The target is an archaeal MoaF-like domain-containing protein.

Target sequence: MRDFVGTTFEHEWTEGAYTGVIYRVEFISDTMLRWTGIAGFAKGRSDIQKYTLQKINDTISQFSWLANDGLSVIITYNFVTMRSFGVISTKTEQHVLRGSLRKLNSQ

Starting binder: GKAVRDVDRILAKKLSRREQRDFKRLRRELLRKLGKAKSDTEFYLLLVRYNQKEVKYMKKGGVPFSKIRKYQEAIFEEGQRLRAAN

This is the structural model for those sequences.
């Protein structure tokens, strides 16, 4: 059911306002993840984030959260195609994003 | 630094003079605003907002993703330095 829990992914945004940014995303549990910026303008930033999981089907899951200052993050991973889709919003802006994933071994 | 010069050289080969000036104006505007940012969140959102515009130029100019990343890192570092000096 939650095959991605305990797994770390390398997630690169390739389309949209975050193009060039790479995150390492570790799913600690079905409610907690750690993201670490490893390239681009997010390099060196990290946080542990409580998220809401919505399992779309056996292959596709959606992860969402509200950050401080009203940033809304909705990210969908397809674990078969290893593609991602995202919508990151503020009160006045919406950024539609697409990216790719690579599964990492736990370190 | 080198990351910025690398991008400018690549763009000079494929972008018009006007597009090169527009790209450099976006960079100057971004750095000015980053220096005045009052919070980390504002700083980060400025990077996002301007990257949307800057990436259009860099992709049109054929800048590879590896150099886009290094450019973004260089702009971040310079923005932090300007902010700390303010």
């Amino acid at each position: 059911m939650r095959d991605f829990v305990g797994t770390t992914f390398e997630h690169e945004w390739t389309e949209g306002a975050y193009t060039g940014v790479i995150y390492r995303v570790e799913f600690i549990s079905d409610t907690m993840l750690r993201w670490t910026g490893i390239a681009g303008f997010a390099k060196g930033r990290s946080d542990i984030q409580k998220y809401t999981l919505q399992k779309i089907n056996d292959t596709i899951s959606q992860f969402s959260w509200l950050a401080n200052d009203g940033l809304s993050v909705i990210i969908t991973y397809n674990f078969v195609t290893m593609r991602s889709f995202g919508v990151i919003s503020t009160k006045t802006e919406q950024h539609v994003l697409r990216g790719s994933l690579r599964k990492l071994n736990s370190q | 630094g080198k990351a910025v010069r690398d991008v400018d050289r690549i763009l000079a080969k494929k972008l018009s003079r006007r597009e090169q000036r527009d790209f450099k104006r976006l960079r100057r505007e971004l750095l000015r605003k980053l220096g005045k940012a009052k919070s980390d969140t504002e700083f980060y959102l400025l990077l996002v907002r301007y990257n949307q515009k800057e990436v259009k130029y860099m992709k049109k100019g054929g800048v590879p993703f590896s150099k886009i990343r290094k450019y973004q890192e260089a702009i971040f570092e310079e923005g932090q330095r300007l902010r700390a000096a303010n």

All structures and outcomes described here come from computation, and none has been checked by experiment.

The first variant changes the binder's glutamine 52 to alanine. Its predicted affinity seems about the same as that of the baseline, the best design so far. Gln52, on the third helix, rests against the target's Ala17 and hydrogen bonds to its backbone. Alanine keeps only the packing, while the binder's Gln72 gains a bond to the backbone of target Phe41. The original bond appears dispensable, but the baseline stays as it is.

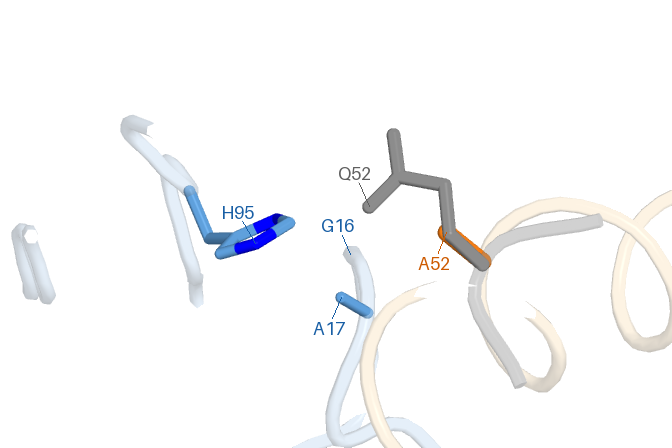
Glutamine 52 to alanine near target Gly16, Ala17 and His95, with the old side chain gray, the new one orange and the target's residues blue. The close-ups each come from a single predicted structure, whose polar contacts are dashed; a bond that most other predictions lack is treated as absent in the text.

Mutating asparagine 51 to aspartate is likely a major setback for binding. Asn51, on the same helix, hydrogen bonds to the target backbone at Ala17 and Thr19 and lies against Phe41. The variant cannot be placed reliably on the target. Aspartate has nearly the same shape, but it cannot donate a hydrogen bond and brings a charge that is costly to bury. Either could explain the loss.

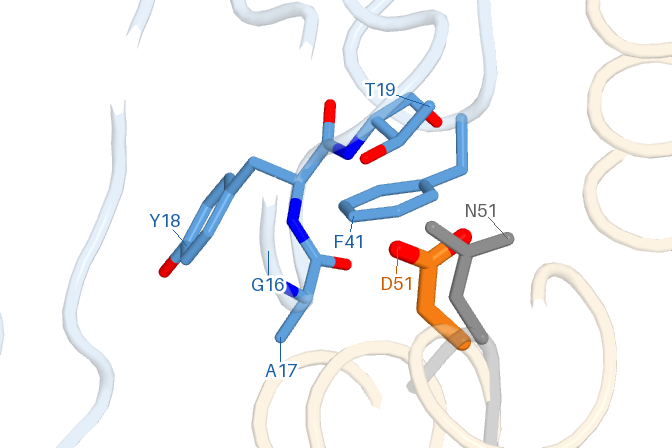
Asparagine 51 to aspartate, laid onto the earlier design's pose, with target residues Gly16 to Thr19 and Phe41.

For glycine 1 to asparagine, the predicted binding outlook is neutral. Neither residue makes lasting contact with the target from this loop at the binder's tip, and glycine stays.

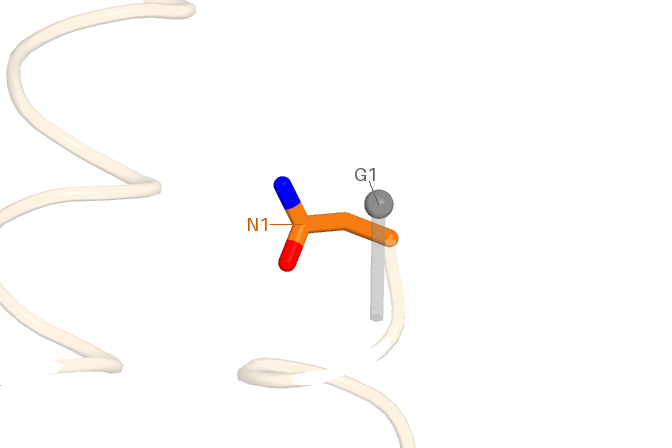
Glycine 1 to asparagine, with no target residue near enough to draw.

The binder is next changed by mutating glutamine 72 to phenylalanine. What follows in the model is severe impairment, with no dependable bound arrangement. Gln72, on the fourth helix, hydrogen bonds to the backbone of target Thr19 and fits against Gly20, Gly40 and Phe41. A rigid ring cannot make that bond and may be too bulky for the space.

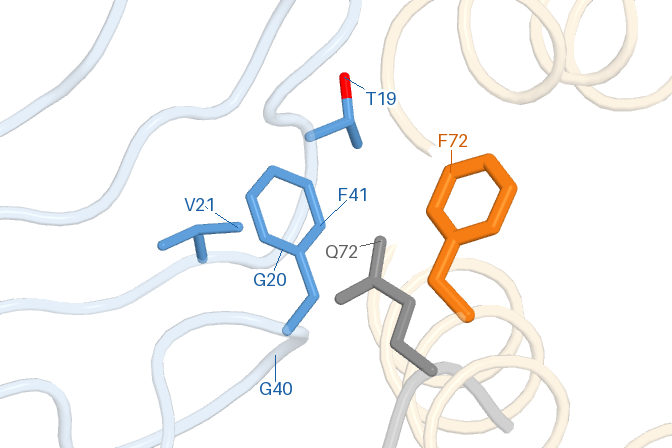
Glutamine 72 to phenylalanine among target Thr19, Gly20, Gly40 and Phe41.

With leucine 45 to glutamine and phenylalanine 65 to asparagine, the binder is predicted to grip the target better. On the third helix, Gln45 touches the target's Thr90 as leucine did. On the fourth, Asn65 trades the ring's packing against Thr14 and Thr19 for a hydrogen bond to Glu12. Polar side chains may suit these polar neighbors, though neither mutation can be credited alone. Both enter the baseline.

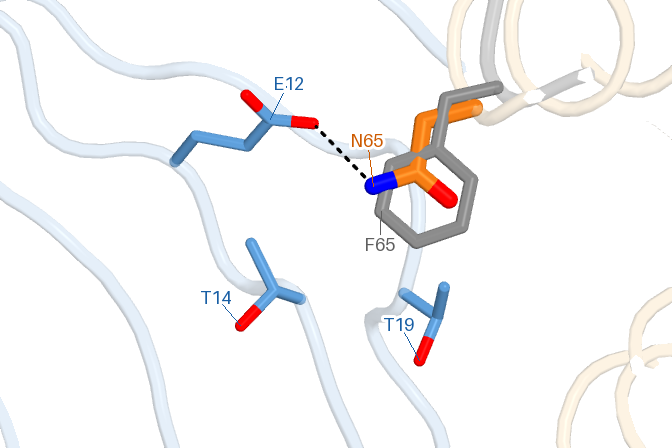
Phenylalanine 65 to asparagine beside target Glu12, Thr14 and Thr19.

The next variant combines asparagine 51 to lysine with phenylalanine 76 to tyrosine. Its affinity appears far lower than the baseline's in the prediction, which finds no convincing way to seat it. Lysine is probably too long and too charged to reproduce the backbone bonds of Asn51. Phe76, on the fourth helix, only grazes the target's Phe41, which makes lysine the likelier cause, but the two effects cannot be separated.

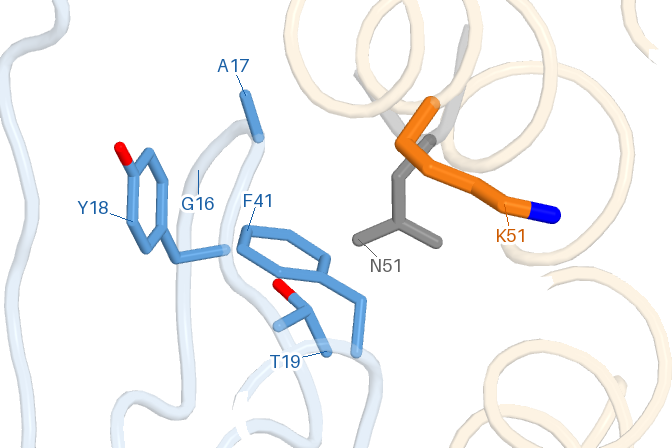
Asparagine 51 to lysine near target residues Gly16 to Thr19 and Phe41.

Changing glutamine 45 to asparagine is likely a wash for binding. The shorter amide hardly reaches the target's Thr90, suggesting that close packing there matters little. Gln45 is retained.

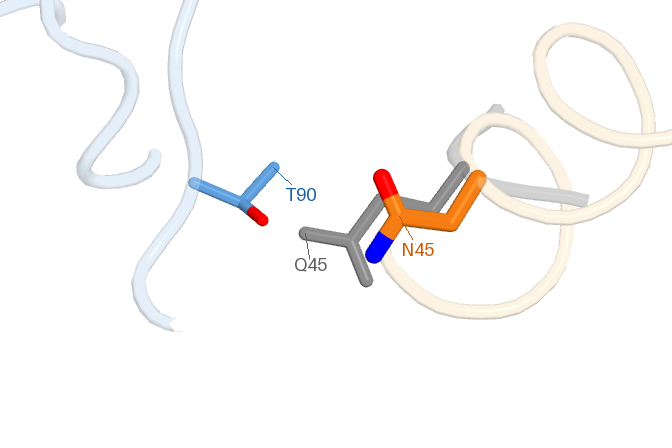
Glutamine 45 to asparagine opposite target Thr90.

For threonine 41 to asparagine together with glutamine 52 to leucine, the computed outlook is little change in binding. Early in the third helix, the binder's Asn41 settles against the target's Asp69, which threonine only brushes in this baseline. Leu52 meets target Ala17 as glutamine does, another sign that position 52 is tolerant. Neither mutation is kept.

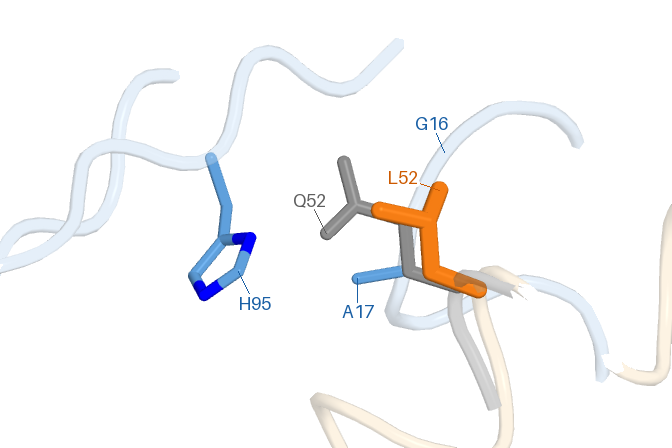
Glutamine 52 to leucine near target Gly16, Ala17 and His95.

Another variant changes asparagine 51 to serine, and the predicted consequence is weaker binding. Serine keeps the bond to the target's Ala17 backbone but loses both the Thr19 bond and the packing on Phe41. The binder's Gln72 also leaves target Gly20 and Gly40. Its Asn65 switches from target Glu12 to the Thr14 backbone, and its Ile68 meets Thr19, without making up the loss. A small hydroxyl apparently does only part of the amide's job.

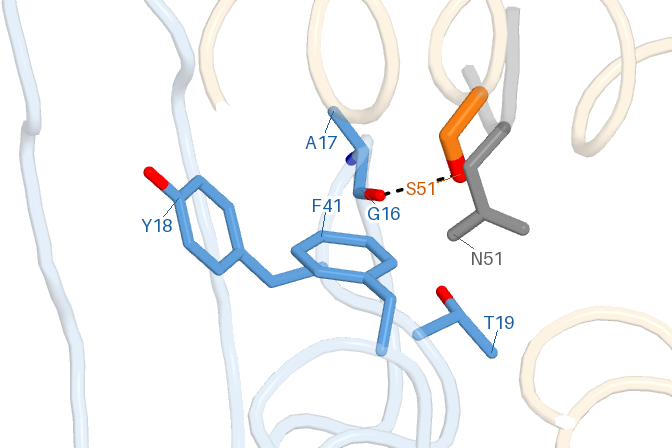
Asparagine 51 to serine beside target Ala17, Thr19 and Phe41.

With valine 48 to proline, the binder is expected to hold the target more tightly. Val48, in the third helix, contacts the target's Tyr18, Phe41 and His95. Proline keeps the first two and exchanges His95 for Ala17, while the bond from binder Asn65 to target Glu12 drops out. Proline usually strains a helix, but its compact ring may nestle well against these aromatic side chains. Pro48 joins the baseline.

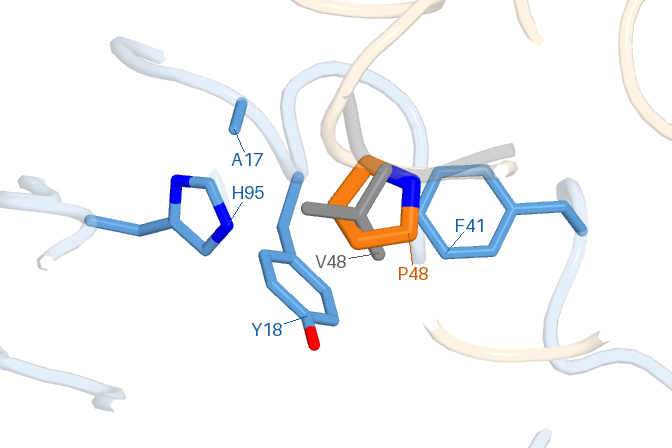
Valine 48 to proline among target Ala17, Tyr18, Phe41 and His95.

The variant with asparagine 51 to threonine and valine 55 to serine seems, by prediction, to have much lower affinity than the baseline. Thr51 touches the target's Ala17 but makes neither backbone bond, and Ser55, one helical turn along, gives up valine's contact with Thr19. The binder's Lys59 also loses its bond to the target's Thr14 backbone, and its Gln72 leaves Gly20. The result fits a need for Asn51, although the share due to Ser55 is unknown.

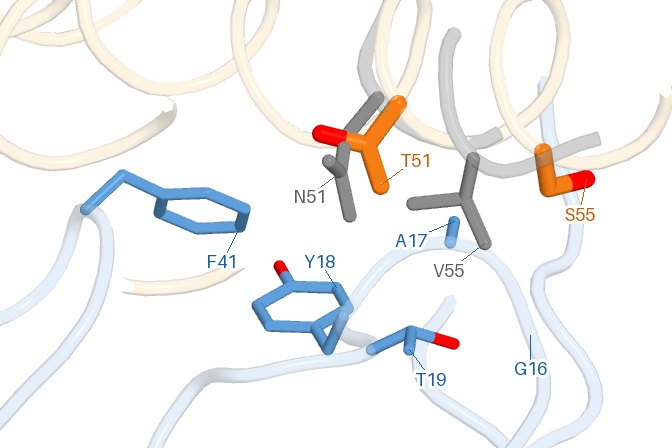
Asparagine 51 to threonine and valine 55 to serine, with target residues Gly16 to Thr19 and Phe41.

Mutating proline 48 to leucine is likely a large step backward for binding. Leucine contacts the target's Tyr18 and His95 but loses Ala17 and Phe41. The binder's Asn51 parts from Thr19 and Phe41, and its Gln72 from Gly20. New contacts from binder Thr41, Tyr44 and Gln45, to target Asp69, Arg45 and Leu71 respectively, do not compensate. The larger side chain plausibly props the helix away from its best fit.

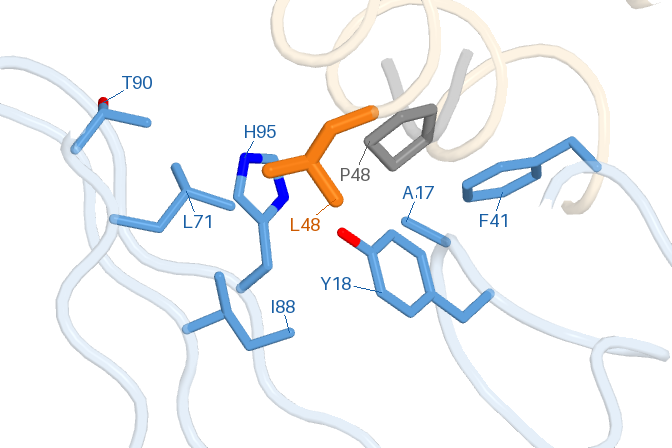
Proline 48 to leucine near target Ala17, Tyr18, Phe41 and His95.

For leucine 47 to alanine combined with proline 48 to leucine, the modelled binding outlook is strongly negative. Ala47 still touches the target's Phe41. Leu48 reaches Ala17, Tyr18 and His95 but again misses Phe41, and the binder's Gln72 again leaves target Gly20. Trimming the neighbor does not rescue Leu48, and since that mutation is so damaging alone, little can be concluded about Ala47.

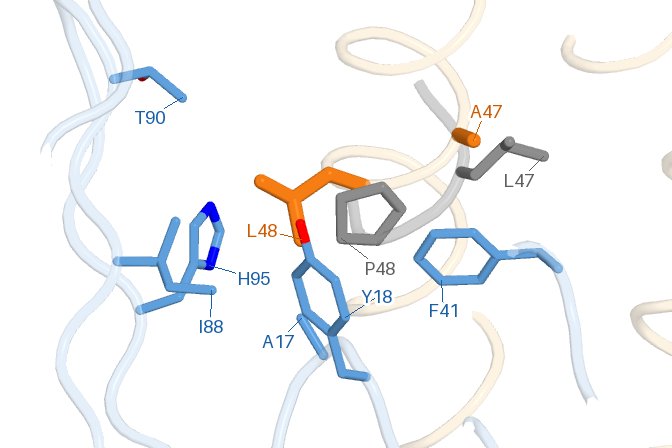
Leucine 47 to alanine and proline 48 to leucine, with target Ala17, Tyr18, Phe41 and His95.

The binder is then altered by mutating phenylalanine 76 to arginine. What follows for predicted binding is enhancement. In this baseline, Phe76 leans on the target's Phe41, whereas arginine hydrogen bonds to the backbone at both Phe41 and Lys43. Its long side chain ends in several donors, which probably suit the loop's carbonyl oxygens better than a nonpolar ring does. Arg76 is carried forward.

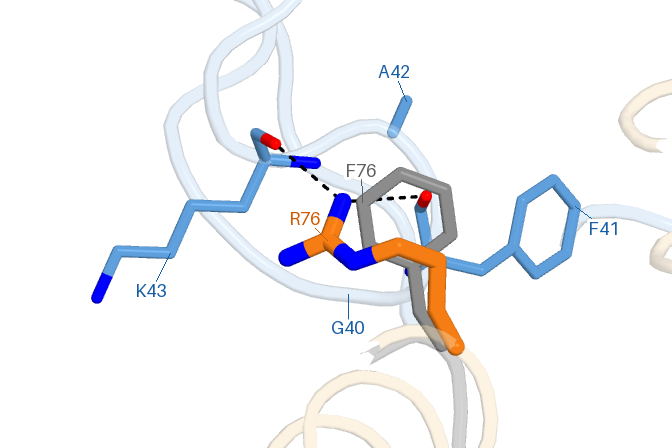
Phenylalanine 76 to arginine beside the target loop from Gly40 to Lys43.

With arginine 69 to tyrosine, the binder is predicted to grip about as well as before. Arg69, on the fourth helix, forms a salt bridge with the target's Glu12 and lies across Gly20, Ile22 and Ala39. Tyrosine covers the same patch, and both packs against Glu12 and hydrogen bonds to it. Reach and a polar tip seem sufficient without the charge. The baseline keeps arginine.

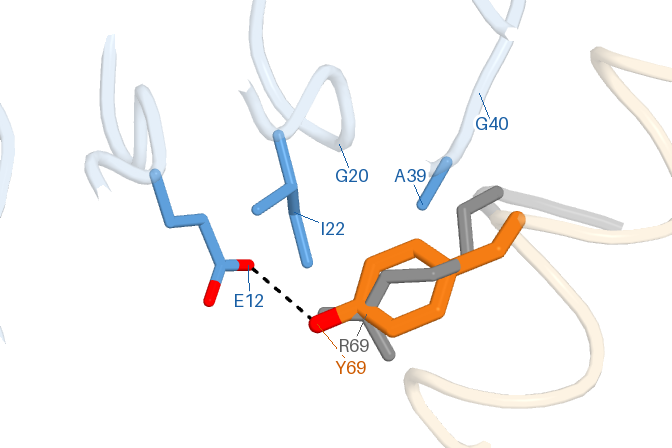
Arginine 69 to tyrosine with target Glu12, Gly20, Ile22 and Ala39.

The variant changing leucine 47 to lysine appears to have far lower computed affinity than the baseline. Lysine still touches the target's Phe41, but that ring now meets the binder's Leu34, Phe43 and Tyr44. Binder Pro48 loses target Ala17 and Phe41, and binder Gln45 loses Thr90. A charge at this nonpolar contact seems to shift how the two proteins fit together, and Leu47 stays.

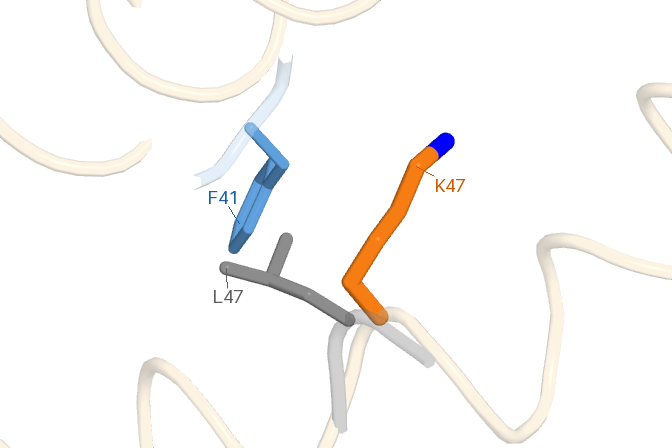
Leucine 47 to lysine next to target Phe41.

The best design overall carries leucine 45 to glutamine, valine 48 to proline, phenylalanine 65 to asparagine and phenylalanine 76 to arginine. It is predicted to bind far better than the starting binder, through a confidently modelled interface in which Asn65 again bonds to the target's Glu12.

Final binder: GKAVRDVDRILAKKLSRREQRDFKRLRRELLRKLGKAKSDTEFYQLLPRYNQKEVKYMKKGGVPNSKIRKYQEAIREEGQRLRAAN

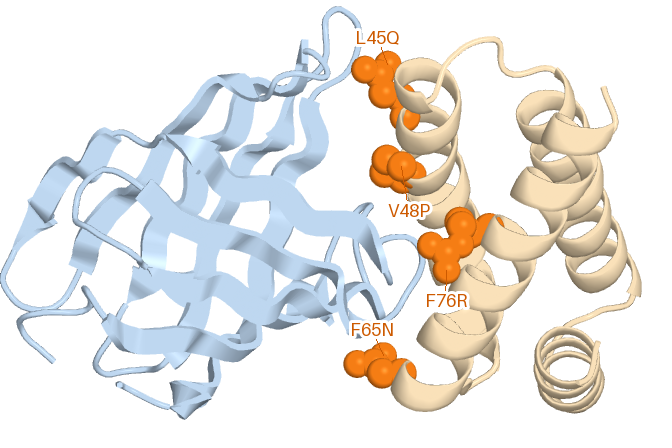
The final complex, with the target pale blue, the binder pale orange and the side chains that differ from the start as orange spheres.

The predictions favor a binder that surrounds the target's Phe41 with close-fitting side chains and hydrogen bonds to the backbone of the two loops containing Ala17 to Thr19 and Gly40 to Lys43. Binder position 51 calls for asparagine, since every variant replacing it fares worse. Gln72 and Arg76 supply further backbone bonds, and aromatic rings are less favored at both positions. Position 48 prefers compact proline to valine and tolerates leucine poorly, while position 47 favors nonpolar leucine over lysine.

Farther out, binder position 69 accepts arginine or tyrosine reaching toward target Glu12, and the polar pair Gln45 and Asn65 is preferred to the original hydrophobic pair. Position 52 and the binder's first residue allow more freedom. The binder's Arg49 and Glu73 form salt bridges with target Glu93 and Lys43, though no variant tests their worth. The main things to avoid, on these predictions, are charge at positions 47 and 51, added bulk at 48 and 72, and the loss of the backbone bonds made by Asn51.